User: An arginine on a helix of the Actinomycetes Clp protease meets both the backbone and an aspartate of my nanobody.

The target is: MFERFSTEAREVVKAAQEEARSRGDRGIGTEHLLFALTRNEGPAGEALRGCGVFRGAAGDAVDALPDRDGLDAEALRVLGIDIDAVRDAAEDAFGPGALDAPRGPRRDRAPKGHIPFKPESKKVLELSLRQSLRLKHKYIGSGHILLGLLQDRRVPAARALTGAGVNLDALCDDVTRRIPPQAA

The starting nanobody is: QWQLVESGGGLVQAGGSLRLSCTASGRLSGLVIMGWYRQTAGNEREWVAFIYSSGITDYADSVKGRFTISRDNAKNTVYLQMNSLKPEDTAVYYCARIDLLAESEEEGLYWGQGTPVTVSS

Predicted complex (target, then binder):
Amino acid sequence: MFERFSTEAREVVKAAQEEARSRGDRGIGTEHLLFALTRNEGPAGEALRGCGVFRGAAGDAVDALPDRDGLDAEALRVLGIDIDAVRDAAEDAFGPGALDAPRGPRRDRAPKGHIPFKPESKKVLELSLRQSLRLKHKYIGSGHILLGLLQDRRVPAARALTGAGVNLDALCDDVTRRIPPQAA
Amino acid sequence: QWQLVESGGGLVQAGGSLRLSCTASGRLSGLVIMGWYRQTAGNEREWVAFIYSSGITDYADSVKGRFTISRDNAKNTVYLQMNSLKPEDTAVYYCARIDLLAESEEEGLYWGQGTPVTVSS
């Protein structure tokens, strides 16, 4: 049944959870999916490494993103909210770094058990089915997950790739060529 | 234990409309996709429409523009509005629950019992 992830795709999802756990993160973000994909031995990993995106480069690209946790400056700007003014007011009231917390129990204590998907990662995984349907494939593999990740280019992982100078259209074309019509 | 109950099938003239309903007994949360398949005599089941947990929808080419899938989370129900029906749409229509991360095929795809739709010319 093509509606279910293949073994390859499940390994990517499992590796993404391990990436989140090792970073002390409380949710599986699109960045963790990207990290897992860079180490994948199938179509997604081949395509990412083919354009120079290894695990370390992906980490650097994600770390370079201008906005991190909690507050999305672009979303607030659309609503007419000055993020810098909000940060200044919060820090005046609650001290420096008031909006930078809370971070999960990183190095101090890794999250126990199953780490939930963030909304954008859930969307990426659902879009992997859409990509498989579009390509008329009967399975969902690593390449379909990468295509799903690249479909909404506002997700953190896609923004990181763009910021690192990756041509996302070329990456989509490349991974599409690598995806076999049937699972191995 | 999941149960899916379809309703709304029947006999309709070409060009007519029907609305199918599917009520699920369990929660529609997580990476669970709801959808519709159909099966004509002598053929494999084919997908018709999916509605994702995010609210995104996809349609098979043969029904795009004529069929609309929707969901009412308060009633735990998925609908298939079928307009401009053709004799080629005659089939048994099955509601489906798809869990992308399920460990087995039985857990990954659940079917309803099916509701027959006949479109007369």

How do they fit together?

Reply: With each chain numbered sequentially, that arginine is the target's R130. The binder's CDR2 lies along its helix, by target E126, L129 and L133, while CDR3 reaches the target's N-terminal region. Every structure and outcome here is a computed prediction, with nothing measured experimentally.

User: True or false: compared with the starting design, I56L changes binding very little.

Reply: False; predicted binding improves. In CDR2, isoleucine only grazes target K123, L127 and R130, whereas leucine rests against R130, perhaps because its branching better suits the arginine's hydrocarbon stem. I56L carries forward.

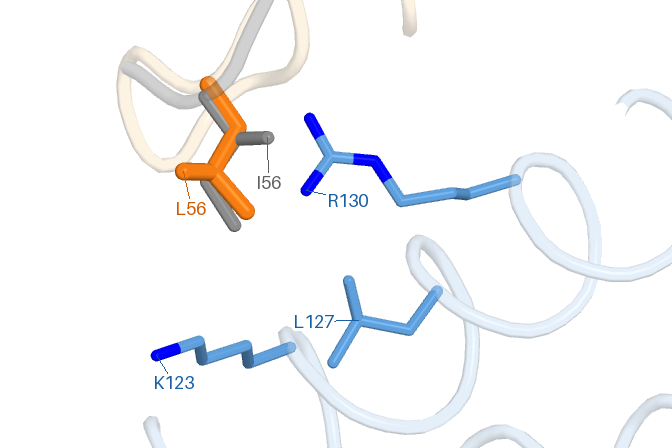
I56L, with the old side chain gray, the new one orange, and target K123, L127 and R130 blue. The close-ups each come from a single predicted structure, whose polar contacts are dashed; the text follows the consensus of the predictions, so the two can differ.

User: Is the T57I/I98L variant a stronger binder than the best design so far?

Reply: No, it is predicted to be equivalent, so neither mutation is adopted this round. CDR2 position 57 hydrogen-bonds to target R130 through its backbone with either side chain. In CDR3, position 98 trades packing against target E3 for a glancing touch on L129.

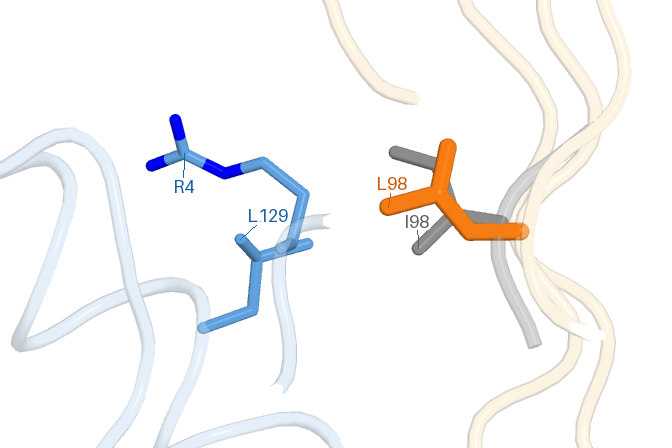
I98L near target R4 and L129, with the old binder overlaid on the new pose.

User: Predict the outcome of D58E on complex formation.

Reply: Complex formation is predicted to be disfavoured, so D58 stays. The longer CDR2 acid keeps the salt bridge to target R130 and reaches L133, but binder L56 loses its packing against R130. The extra length may unsettle that arrangement.

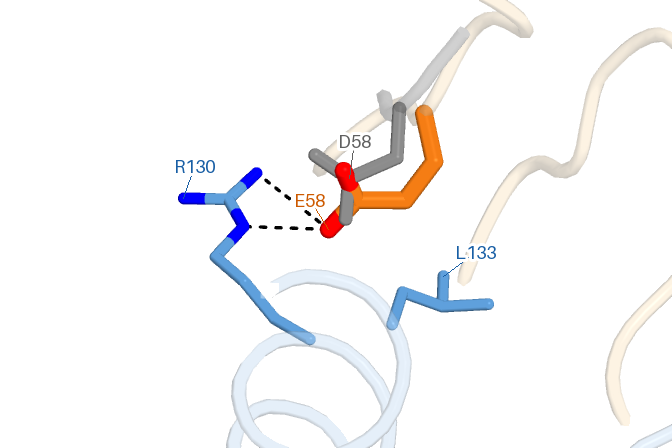
D58E beside target R130 and L133.

User: Tell me plainly whether L56Q/E105I helps or harms binding.

Reply: It harms predicted binding greatly and is dropped. Q56 adds a hydrogen bond to target R130, and CDR3 position 105 lies against target R4 either way. However, binder L31, D58 and I98 lose packing against target L125, R130 and E3, respectively. Neither mutation can be blamed alone.

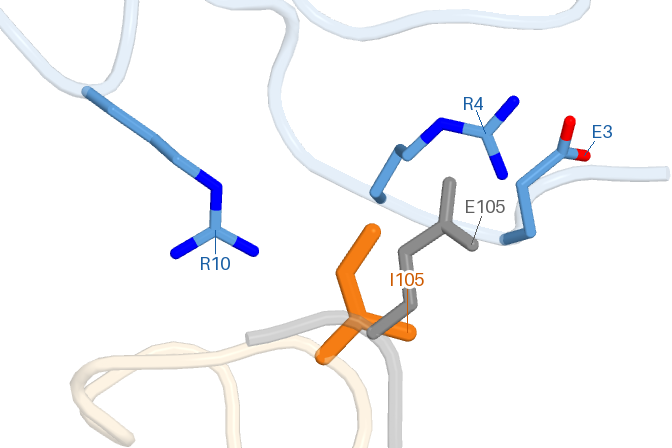
E105I near target E3, R4 and R10, with the old binder overlaid on the new pose.

User: S53A/T57I: keep or toss, binding-wise?

Reply: Keep; modelled binding improves. In CDR2, A53 gives up serine's side-chain hydrogen bond to target E126, but neighbouring S54 gains one. The backbone bonds from positions 53 and 57 persist. CDR2 may settle better, though the credit belongs to the pair.

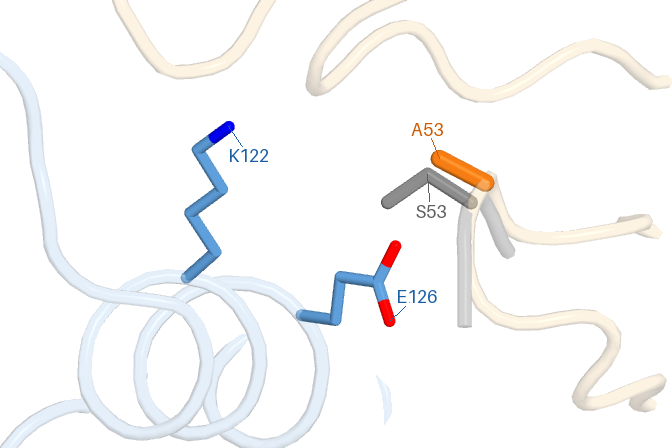
S53A beside target K122 and E126.

User: Does I57T/L109I hurt binding?

Reply: Yes, it hurts predicted binding, so I57 and L109 remain. Threonine retains the backbone bond to target R130, and CDR3 position 109 has no lasting target contact either way. Binder L31 slips off target E126, but the contacts offer no clear explanation.

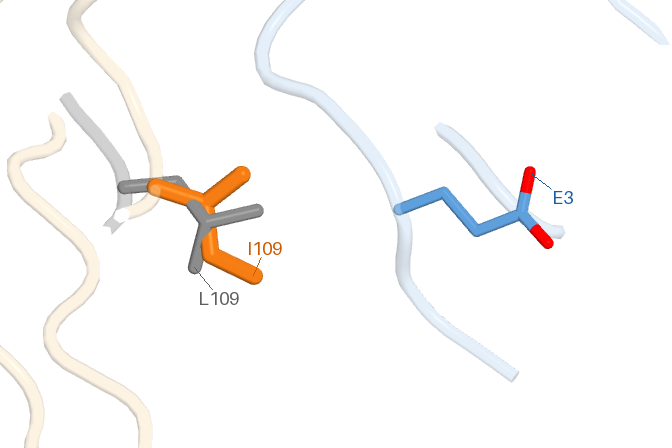
L109I near target E3.

User: True or false: compared with the best design so far, E103D changes binding very little.

Reply: True, as modelled. This CDR3 glutamate only skims target R10, and aspartate skims R10 and K14, so the acid's length seems unimportant here. E103 stays.

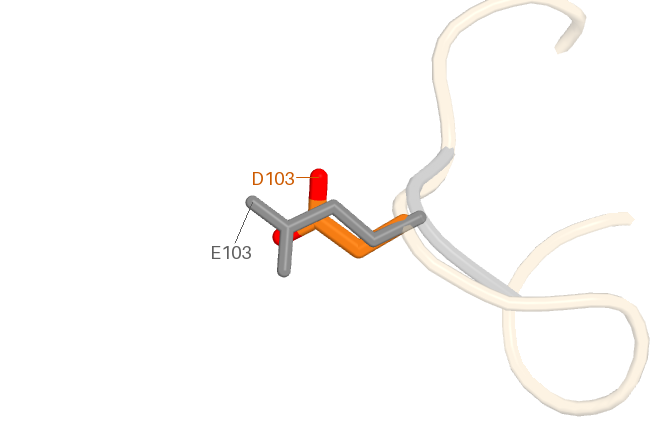
E103D, with no target residue close enough to draw.

User: Is the Y52V/E105D variant a stronger binder than the best design so far?

Reply: No, it is predicted to be far weaker and is discarded. D105 preserves the salt bridge to target R4. In CDR2, tyrosine spans target E126 and L129, but valine reaches only E126, and binder A53 and S54 lose their backbone bonds to that glutamate. Losing the ring is a plausible cause, though this round does not isolate it.

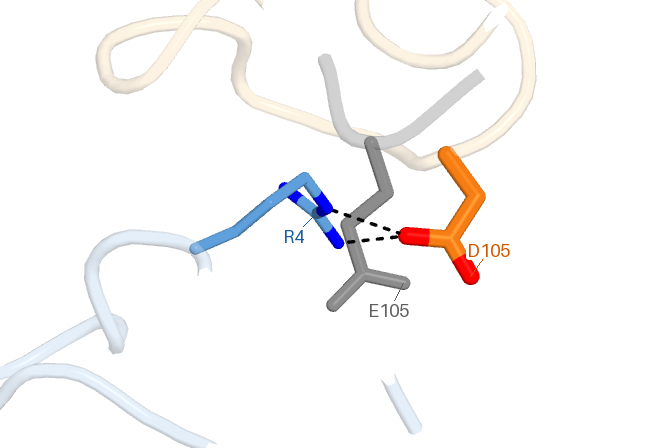
E105D beside target R4, with the old binder overlaid on the new pose.

User: Predict the outcome of I98L/S104T on complex formation.

Reply: It is predicted to leave complex formation about the same, so the pair is set aside. Neither original CDR3 residue holds a steady contact. L98 brushes target E3 and L129, and T104 makes a backbone bond to target R10, while binder E105 loses its salt bridge to target R4. These changes may cancel.

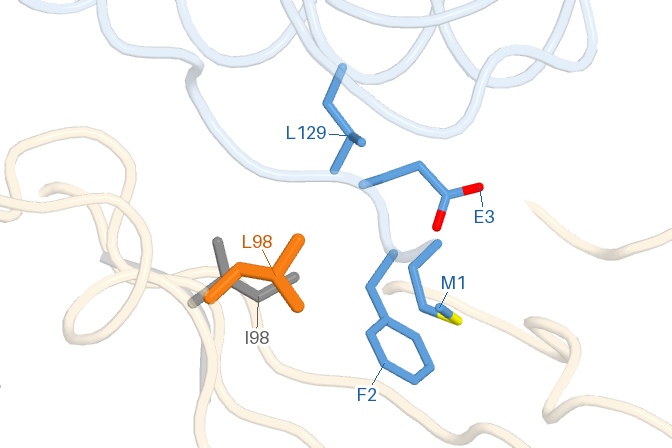
I98L near target M1, F2, E3 and L129.

User: Tell me plainly whether L31F helps or harms binding.

Reply: Neither, really, in the prediction. Both side chains at this CDR1 position lie against target K122, L125 and E126, so the ring finds no new partner. L31 stays.

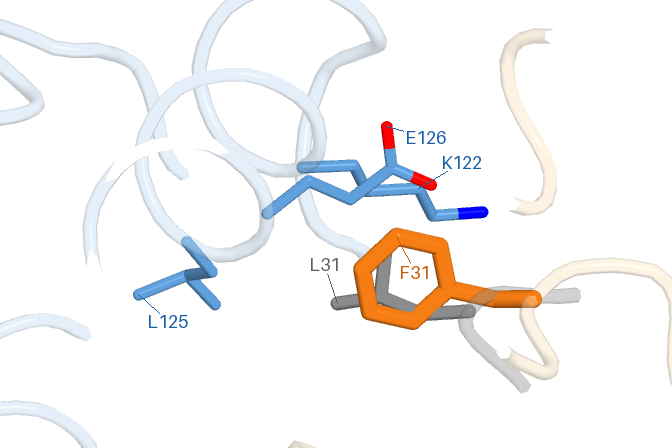
L31F beside target K122, L125 and E126.

User: Y52E/E105T: keep or toss?

Reply: Toss; predicted binding worsens sharply. Y52 normally covers target E126 and L129, and E105 pairs with target R4, but the variant cannot be placed reliably, so its contacts are unknown. Repulsion between E52 and target E126 is one possibility, and losing the salt bridge is another.

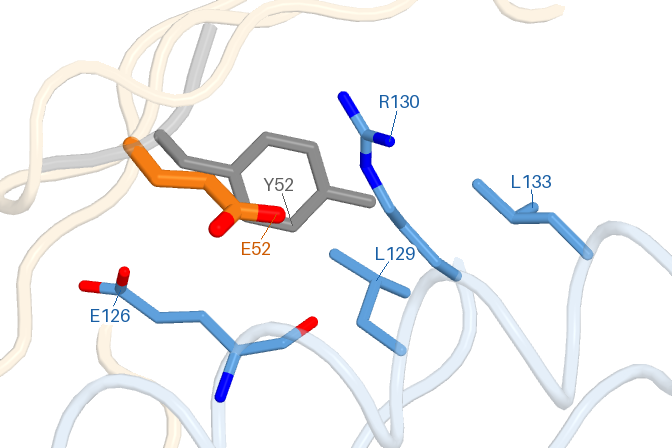
Y52E with target E126, L129, R130 and L133.

User: Does Y52R hurt binding?

Reply: Yes, it hurts predicted binding badly, so Y52 stays. Arginine still lies against target E126 and L129, and even bonds to the E126 backbone, but it brings positive charge near target R130. Binder A53 and S54 lose their backbone bonds to E126, and binder I33 leaves L129. This lone mutation suggests that the neutral ring helps seat the loop.

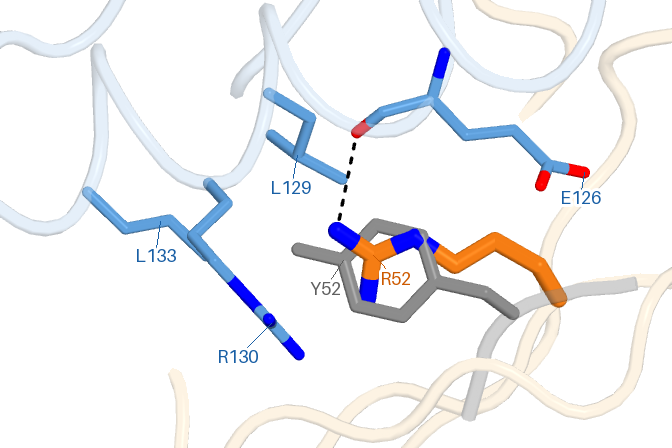
Y52R with target E126, L129, R130 and L133.

User: True or false: I33F changes binding very little.

Reply: True, by prediction, and it is not adopted. Either CDR1 side chain meets target L129. Binder L56 shifts from target R130 to K123 and L127, so the added bulk seems to rearrange contacts without a net gain.

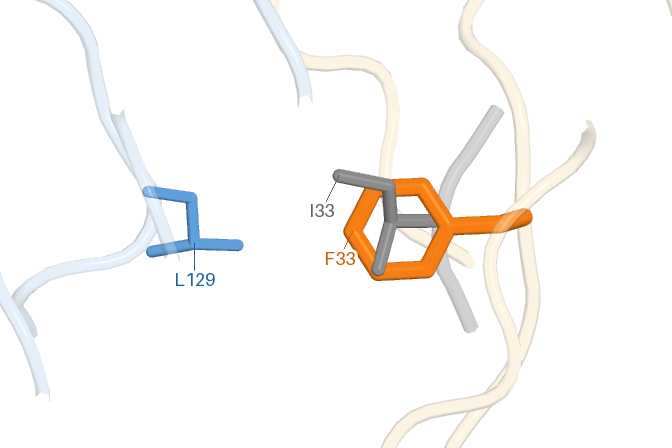
I33F beside target L129.

User: Is Y52M/D58Q a stronger binder than the best design so far?

Reply: No, it is predicted to be much weaker and is rejected. Methionine keeps tyrosine's partners, target E126 and L129. Q58 replaces the salt bridge to target R130 with a hydrogen bond and moves its packing to L133. Binder D61 also loses its salt bridge to target K136. The missing charge, the missing ring or both could be responsible.

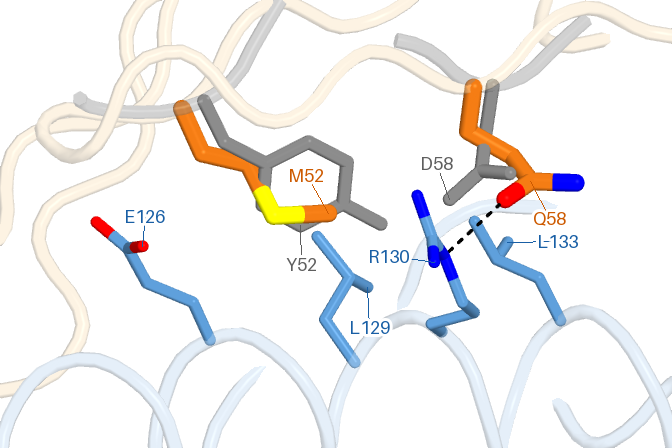
Y52M/D58Q with target E126, L129, R130 and L133.

User: Predict the outcome of I33V/L109I on complex formation.

Reply: Complex formation is predicted to be favoured, and both mutations are kept. The smaller V33 still meets target L129, while I109 lightly touches target F2 and R4, where leucine has no steady contact. Binder L100 moves from target L125 to E126. These small shifts do not clearly explain the gain, and L109I also appears in a losing pair, so neither mutation earns sole credit.

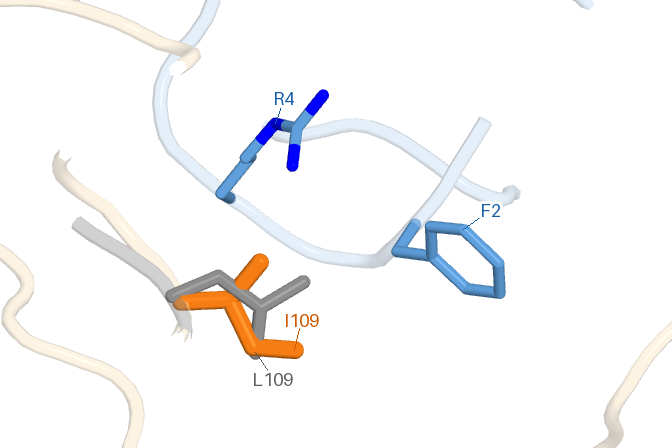
L109I near target F2 and R4, with the old binder overlaid on the new pose.

User: Which design is best overall?

Reply: The one carrying I33V/S53A/I56L/T57I/L109I, which is predicted to bind far better than the start, with a confidently modelled interface.

Its sequence is: QWQLVESGGGLVQAGGSLRLSCTASGRLSGLVVMGWYRQTAGNEREWVAFIYASGLIDYADSVKGRFTISRDNAKNTVYLQMNSLKPEDTAVYYCARIDLLAESEEEGIYWGQGTPVTVSS

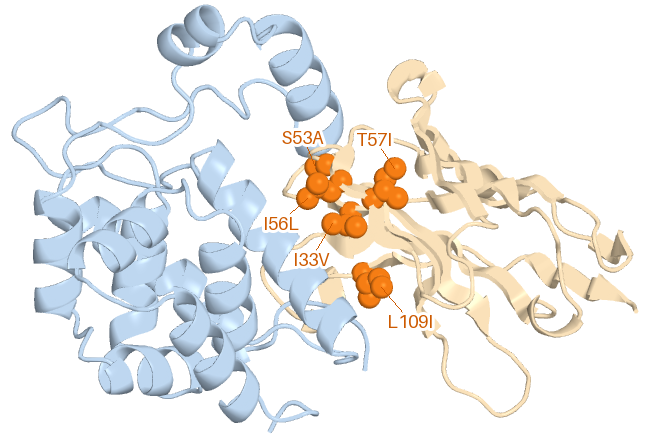
The final complex, with the target pale blue, the binder pale orange and the side chains that differ from the start as orange spheres.

User: What does this target want from a binder?

Reply: The predictions favour a CDR2 fitted closely to the target helix. That means tyrosine at 52 across target E126 and L129, leucine at 56 and a short acid at 58 against target R130, and backbone bonds from 53 and 54 to E126 and from 57 to R130. Alanine at 53 with isoleucine at 57 is favoured as a pair, as is valine at 33 with isoleucine at 109.

Around that core, the binder's aromatic W47 and F50 cover target L133, while Y37 and W111 meet target F2. In CDR3, L100 and L101 supply hydrophobic contacts to target F5 and F117, and the backbone bonds to target R4 and R10. Binder positions 31, 98, 103 and 104 tolerate the similar side chains tried.

The predictions argue against lengthening D58 and, above all, against replacing Y52, since every variant lacking it fares far worse. Making 56 polar or removing the charge at 58 or 105 also looks risky, though that evidence comes only from paired mutations.